The target is an ACT domain-containing protein from an Actinomycetota bacterium, possibly one domain of a longer chain. Its site comprises two helical stretches and their adjoining loops. The binder is a nanobody, numbered sequentially rather than by an antibody scheme. Every structure and outcome here is a computed prediction, not a laboratory measurement.

Target sequence: MREFTVTLANRPGQLAQLAKLLADHGVHLESLAAVALDGESIVRFLPQEPGLARRALDEAGLHYEEHPVLDTFVHGNTDALVELTEQLARAGVNIESMYLLHTNAEGRHFALIVDDTEAARSTLGT

Starting nanobody: QVQLVESGGGLVQAGGSLRLSCAASGRTDDINFMGWFRQAPGKERDIVAAIFKKSGDPYYADSVKGRFTISRDNAKNTVYLQMNSLKPEDTAVYYCNALSVSGGELEGYDSWGQGTQVTVSS

Predicted starting complex, target first:
């Protein structure tokens, strides 16, 4: 799983056009966040088809960044977020982006983008 | 404008083969994506295979890798989908799609064919 970041002009219709581009290429999104910052819109998303998303963006000539995603499952439903974030903090790992993807009876599924992926993997036992 | 005409669908037994064709006409110089999508009853239309102008290798959905081959005849502006080792799960309406998209202003167009039925009996 990969996180993609695209910067758009902060004006009406820009996110809709990006969403249409992805949909027209058959890309499904696991999650998306769009944040306005200093006259721009920064769009982060998790495609279910990262190879397809990459090709679609390249073909359109869009600039984008990709970041590796650490996929983790935390069992239980009480303080799962607290336990996860405290574990990473003790390891000196900074969380740069975080997504709650899914909640089921057994726990919560998170996608993490961190500054030190290997340290995070060691700490979380993945 | 781009017009797309699909052909080659039909009824086939499991394990059989079909070859779909998609002929593009009109303003074809700007096309940067040609793909096959399929839609089974009650399901979303999903990508099957595609050819990108800039990318070297075709894209294949995991469910068809090793069984389906997409190819393009540039002289005829035609894209083919060779479907081998067909399974009942491949039963769907197959649609051809062509896109032209510029990233600078996110401008472009999309065209879809009318669809061709593929039915795979067990």
């Amino acid at each position: 799983m990969r996180e993609f970041t695209v910067t758009l002009a902060n004006r009406p219709g820009q996110l809709a056009q990006l969403a249409k581009l992805l949909a027209d290429h058959g890309v499904h999104l696991e999650s998306l966040a769009a944040v306005a910052l200093d006259g721009e819109s920064i769009v982060r998303f998790l495609p279910q088809e990262p190879g397809l998303a990459r090709r679609a963006l390249d073909e359109a000539g869009l600039h984008y960044e990709e970041h590796p995603v650490l996929d983790t499952f935390v069992h239980g439903n009480t303080d799962a977020l607290v336990e996860l974030t405290e574990q990473l903090a003790r390891a000196g790992v900074n969380i740069e982006s975080m997504y709650l993807l899914h909640t089921n009876a057994e726990g919560r599924h998170f996608a993490l983008i961190v500054d030190d992926t290997e340290a995070a993997r060691s700490t979380l036992g993945t | 404008q781009v017009q797309l005409v699909e052909s080659g669908g039909g009824l086939v037994q499991a394990g059989g083969s079909l070859r779909l064709s998609c002929a593009a006409s009109g303003r074809t110089d700007d096309i940067n994506f040609m793909g096959w999508f399929r839609q089974a009853p009650g399901k979303e239309r999903d990508i099957v295979a595609a050819i990108f102008k800039k990318s070297g290798d075709p894209y294949y959905a995991d469910s068809v890798k090793g069984r389906f081959t997409i190819s393009r005849d540039n002289a005829k502006n035609t894209v083919y989908l060779q479907m081998n080792s067909l399974k009942p799960e491949d039963t769907a309406v197959y649609y051809c799609n062509a896109l032209s998209v510029s990233g600078g202003e996110l401008e472009g167009y999309d065209s879809w064919g009318q669809g061709t039925q593929v039915t795979v009996s067990s």

Initially, the binder's CDR2 lies against target Leu52, Arg55, Asp58 and Glu59, while CDR3 covers the helix from target Gln17 to His25. CDR1 and framework residues add further contacts. Each step mutates the parent sequence, the best design so far, and is compared with it.

Step 1. If p.Asp29Ser and p.Leu99Tyr are applied, binding is predicted to go down. In the parent, Asp29 (CDR1) has no steady contact, while Leu99 (CDR3) rests against target Asp24 and His25. The variant cannot be placed reliably. Tyrosine may be too bulky here, although its effect is not isolated.

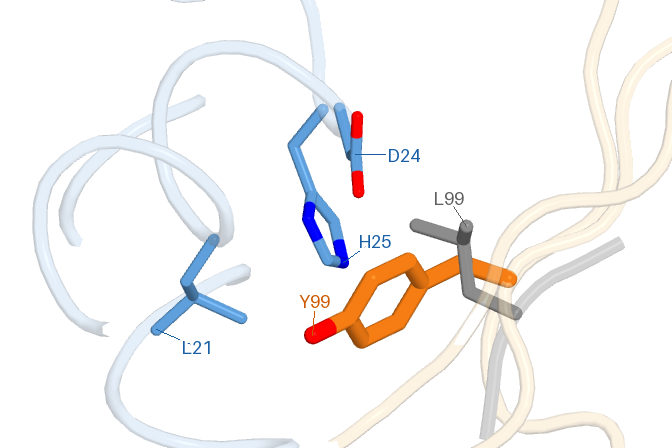
p.Leu99Tyr beside target Asp24 and His25, with the old side chain gray, the new one orange and target residues blue. The close-ups each come from a single predicted structure, whose polar contacts are dashed; a bond that most other predictions lack is treated as absent in the text.

Step 2. Binding-wise, the variant with p.Asn32Lys, p.Lys54Arg and p.Asn97Ser is predicted to be greatly impaired. Binder Asn32 (CDR1) and Lys54 (CDR2) normally hydrogen-bond to the backbone of target Glu59 and Asp58, respectively, and Asn97 (CDR3) grazes target Asp24. No dependable pose emerges, so adding positive charge near this acidic patch seems insufficient by itself.

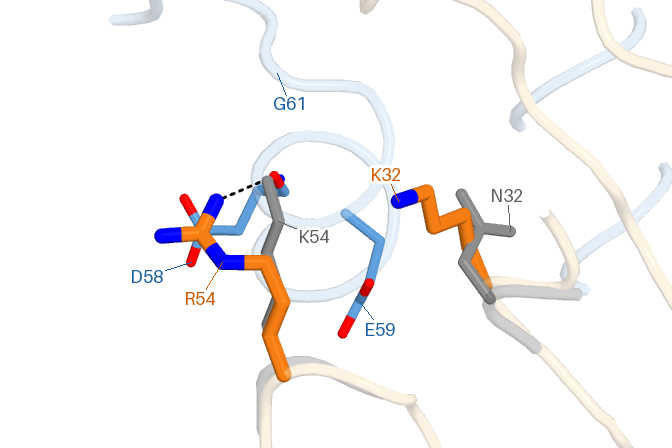
p.Lys54Arg and p.Asn32Lys near target Asp58 and Glu59.

Step 3. The model estimates that p.Ser55Thr, p.Pro58Thr and p.Asp110Asn diminish binding. In CDR3, Asn110 trades a salt bridge with target Lys20 for a hydrogen bond to target Asp24. Both CDR2 threonines lose backbone hydrogen bonds, to target Glu59 and Arg55 respectively, and binder Asp57 exchanges its backbone bond to that arginine for a salt bridge. The loosened CDR2 is a plausible cause.

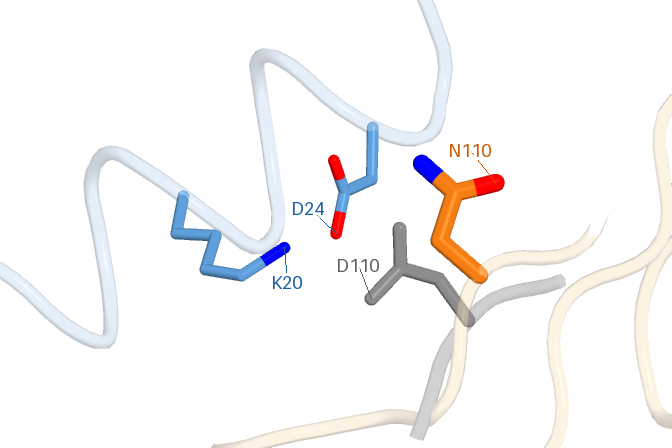
p.Asp110Asn with target Lys20 and Asp24.

Step 4. With p.Ser55Gly, p.Leu99Asn and p.Glu105Gly, predicted binding falls sharply. The model finds no trustworthy arrangement. Glycine may relax the CDR2 turn beside target Glu59, and asparagine removes a hydrophobic surface from target Asp24 and His25. Binder Glu105 (CDR3) only brushes target Gln17 in the parent.

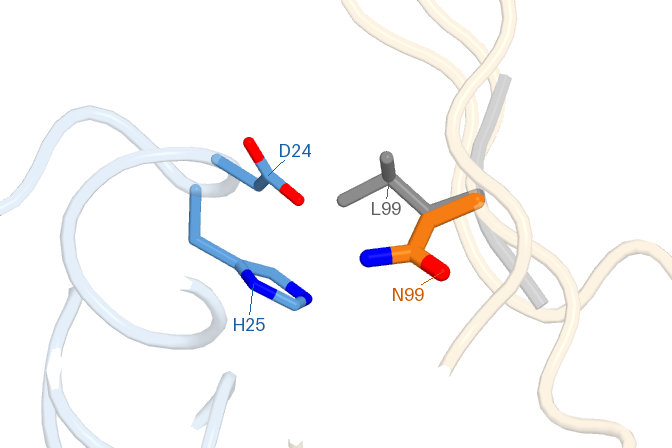
p.Leu99Asn overlaid on the parent pose, near target Asp24 and His25.

Step 5. The variant with p.Ser100Arg, p.Glu105Gly and p.Gly108Phe, all in CDR3, is predicted to bind better. Phe108 lies against target Lys20 and Leu21, where glycine made no steady contact; a ring suits these aliphatic surfaces. Gly105 forms a backbone-to-backbone hydrogen bond with target Ala60, perhaps helped by its flexibility, while position 100 remains out of contact. Binder Ser55 gains a hydrogen bond to target Arg55 as binder Pro58 loses one. All three mutations enter the parent sequence.

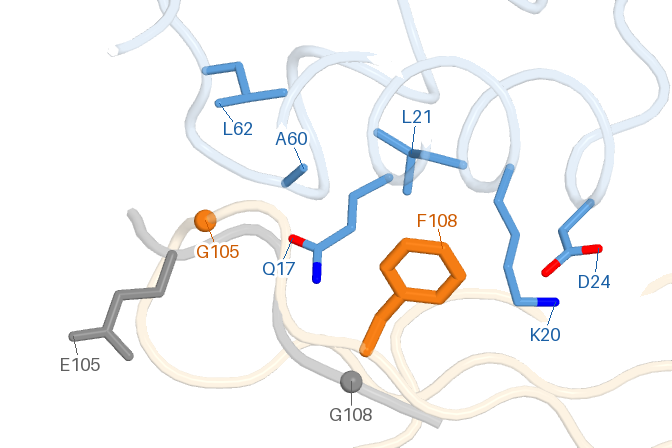
p.Gly108Phe and p.Glu105Gly with target Lys20, Leu21 and Ala60.

Step 6. The model estimates that p.Phe52Gln, p.Pro58Asn and p.Leu99Asp greatly diminish binding. The parent's Phe52 (CDR2) spans target His25, Leu52, Arg55 and Glu59, whereas its Pro58 is now peripheral. The variant has no reliable pose, possibly because two hydrophobic contacts turn polar and Asp99 would face the like charge of target Asp24.

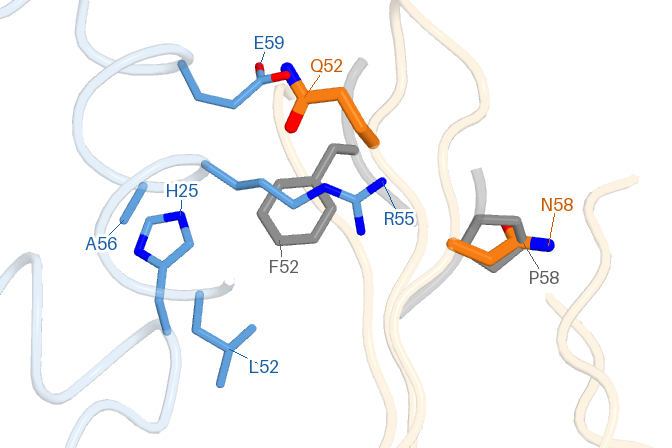
p.Phe52Gln and p.Pro58Asn overlaid on the parent pose, near target His25, Leu52, Arg55 and Glu59.

Step 7. If p.Phe52Tyr and p.Asn97His are introduced, binding is expected to go down. Binder Tyr52 hydrogen-bonds to target His25 but loses contact with target Leu52. Binder His97 moves from marginal contact to a hydrogen bond with the target Asp24 backbone. The new polar bonds may not repay the lost hydrophobic packing.

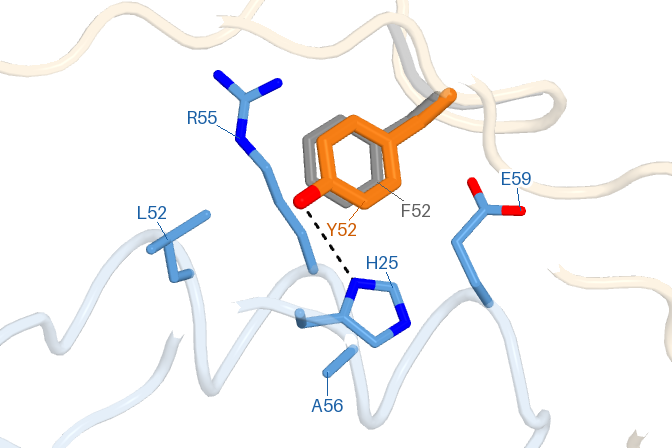
p.Phe52Tyr among target His25, Leu52, Arg55 and Glu59.

Step 8. Predicted binding is impaired in the variant with p.Leu99Asn, p.Phe108Met and p.Asp110Lys. Binder Asn99 replaces packing with a hydrogen bond to the target Asp24 backbone, Met108 shifts from target Lys20 toward His25, and Lys110 pairs with target Asp24 instead of Lys20. Framework contacts with target His25 and Gly26 also lapse, as does the bond from binder Ser55 to target Arg55. Complementary charge apparently cannot offset these losses.

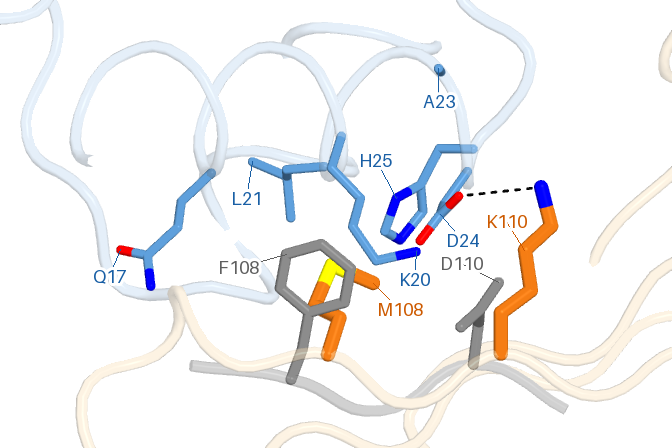
p.Phe108Met and p.Asp110Lys with target Lys20, Leu21, Asp24 and His25.

Step 9. By the model's estimate, p.Lys54Gln, p.Glu107Asn and p.Asp110Tyr greatly weaken binding. Binder Gln54 still touches target Glu59 but drops the bond to the target Asp58 backbone, and binder Ser55 loses its backbone bond to Glu59. Tyr110 leans on target Lys20 and Asp24 with no salt bridge; position 107 (CDR3) has no steady contact either way. Polar anchoring thus appears reduced in both loops.

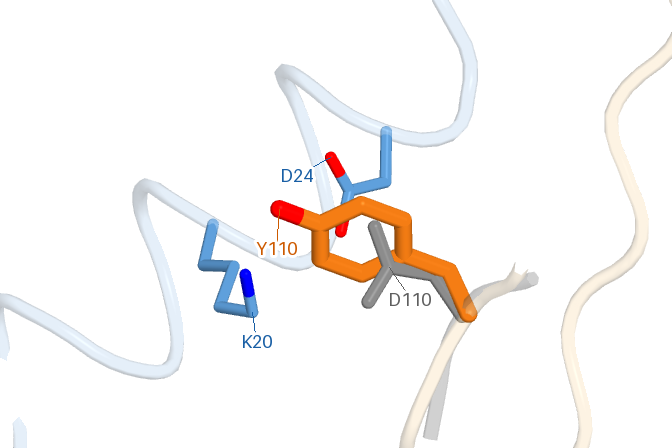
p.Asp110Tyr beside target Lys20 and Asp24.

Step 10. With p.Leu99Ile and p.Val101Ile in CDR3, binding is predicted to go up. Ile99 preserves packing against target Asp24 and His25, while the larger Ile101 reaches target Glu59 as well as Ala60. Binder Lys54 gains a hydrogen bond to the Glu59 backbone, although binder Phe52 leaves target His25. These conservative changes may refine the fit while staying hydrophobic. Both are carried forward.

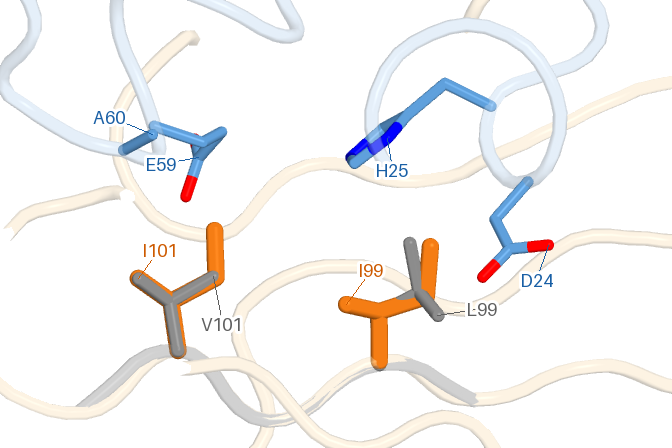
p.Leu99Ile and p.Val101Ile with target Asp24, His25, Glu59 and Ala60.

Step 11. The variant with p.Thr28Ile and p.Ser55Gly is expected to be severely impaired in binding. Binder position 28 (CDR1) has no steady contact before or after. Gly55 abandons the serine's bonds to target Arg55 and Glu59, and framework contacts with target Gly26 and His28 disappear. Together with steps 3 and 4, this suggests that serine helps hold CDR2 in place.

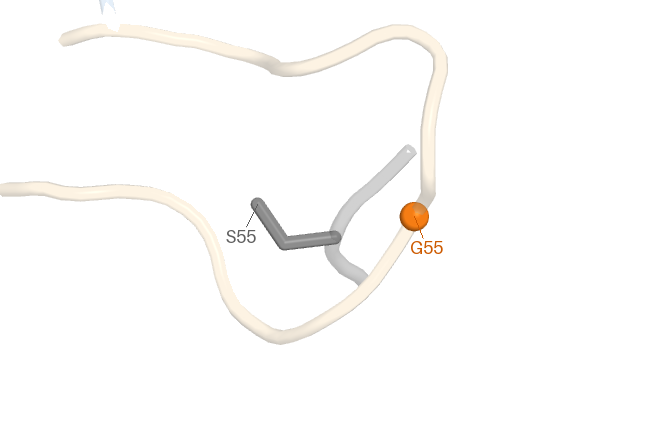
p.Ser55Gly with the parent overlaid on the variant's pose, where no target residue is near enough to draw.

Step 12. The model estimates that p.Ile31Ala, p.Met34Asn and p.Asp110Asn boost binding. Neither CDR1 position contacts the target steadily, before or after. Asn110 gives up the salt bridge with target Lys20 but replaces a like-charge encounter with target Asp24 by a hydrogen bond, and binder Phe108 now reaches Asp24 too. The same asparagine appears in step 3, so that decline may reflect its CDR2 companions. All three mutations join the parent sequence.

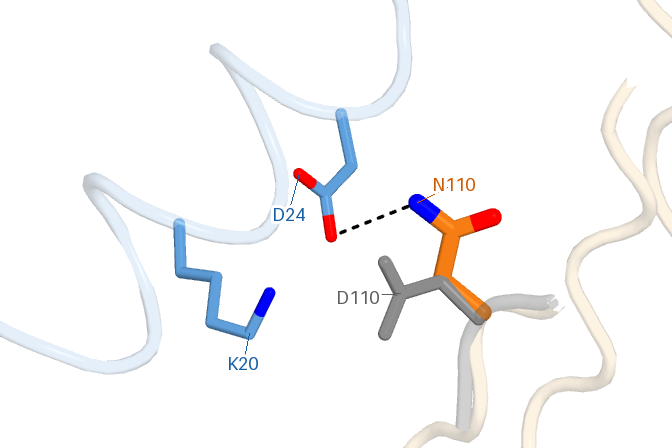
p.Asp110Asn between target Lys20 and Asp24.

Step 13. If p.Phe52Trp and p.Ile99Tyr are applied, binding is predicted to drop steeply. Both larger rings keep their predecessors' partners, yet binder Lys53 and Lys54 lose backbone bonds to target Glu59, and binder Ser55 loses its bond to target Arg55. The extra bulk may push CDR2 off the helix.

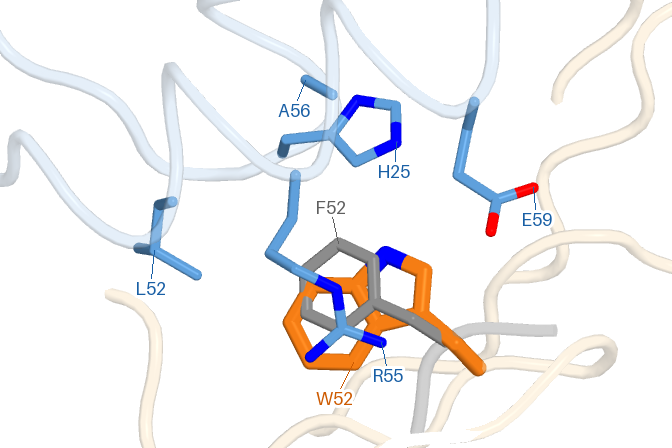
p.Phe52Trp among target Leu52, Arg55 and Glu59.

Step 14. Modelled binding is heavily impaired for the variant with p.Phe52Arg, p.Lys54Arg and p.Ile101Glu. Its placement is uncertain. Binder Arg52 would bring positive charge beside target Arg55, and Glu101 would put a carboxylate where isoleucine covers target Ala60. Either could be costly, and arginine at binder position 54 again accompanies a large decline.

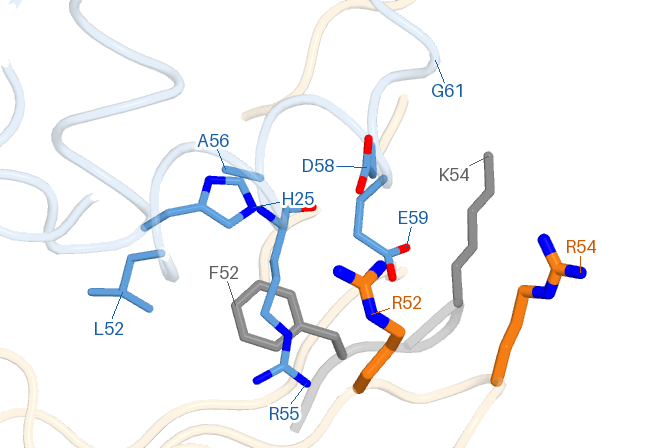
p.Phe52Arg and p.Lys54Arg overlaid on the parent pose, near target Leu52, Arg55, Asp58 and Glu59.

Step 15. The model estimates that p.Ile101Val, p.Leu106Val and p.Phe108Ala leave binding essentially unchanged. Within CDR3, Val106 loses the leucine's packing on target Gln17, Leu18 and Leu62, and Ala108 makes no steady contact. Meanwhile, binder Val101 adds target Leu21, binder Gly104 hydrogen-bonds through its backbone to target Gln17, and binder Phe52 regains target His25. This rearrangement may compensate. The parent sequence is retained.

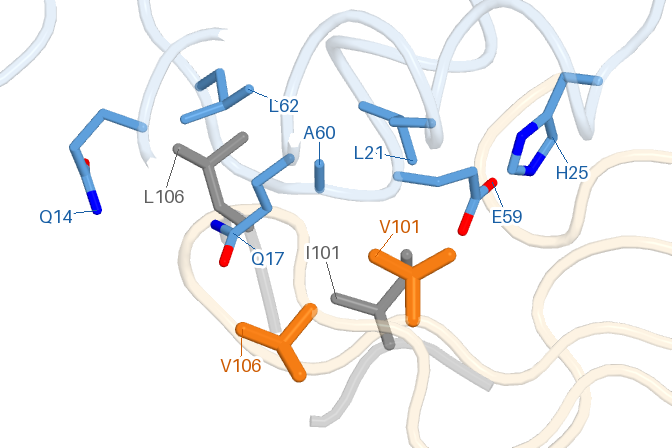
p.Ile101Val and p.Leu106Val with target Gln17, Leu21, Ala60 and Leu62.

The best design is that of step 12, which also carries the mutations of steps 5 and 10. It is predicted to bind far better than the starting nanobody, with a confidently modelled interface.

Final sequence: QVQLVESGGGLVQAGGSLRLSCAASGRTDDANFNGWFRQAPGKERDIVAAIFKKSGDPYYADSVKGRFTISRDNAKNTVYLQMNSLKPEDTAVYYCNAIRISGGGLEFYNSWGQGTQVTVSS

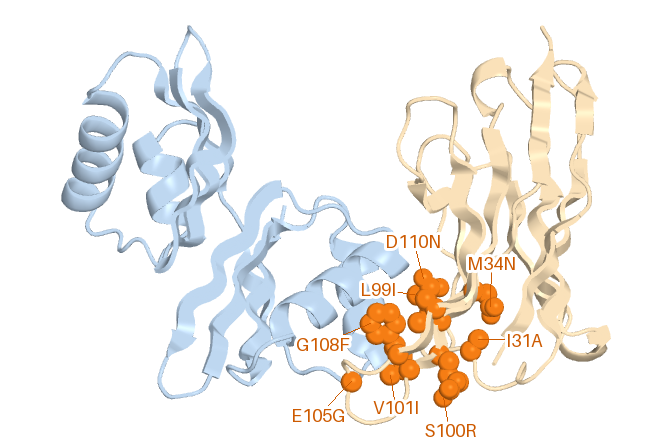
The final complex, with the target pale blue, the binder pale orange and side chains that differ from the start as orange spheres.

The predictions favor a binder that combines close hydrophobic packing with an intact CDR2 hydrogen-bond network, although no mutation is tested alone. Against target Leu52, Arg55 and Glu59, they favor phenylalanine at binder position 52, with Lys54 and Ser55 preserved to anchor the loop. Over target Asp24 and His25, binder position 99 suits a branched aliphatic residue, and position 110 a neutral hydrogen-bond donor such as asparagine. Binder position 101 suits isoleucine or valine against target Ala60. Binder Leu106 and Phe108 cover the target's Gln17 to Leu21 stretch, but appear replaceable when the loop can repack. The changes to avoid are larger rings or polar side chains at binder positions 52 and 99, glycine at 55, and charges that displace hydrophobic contacts.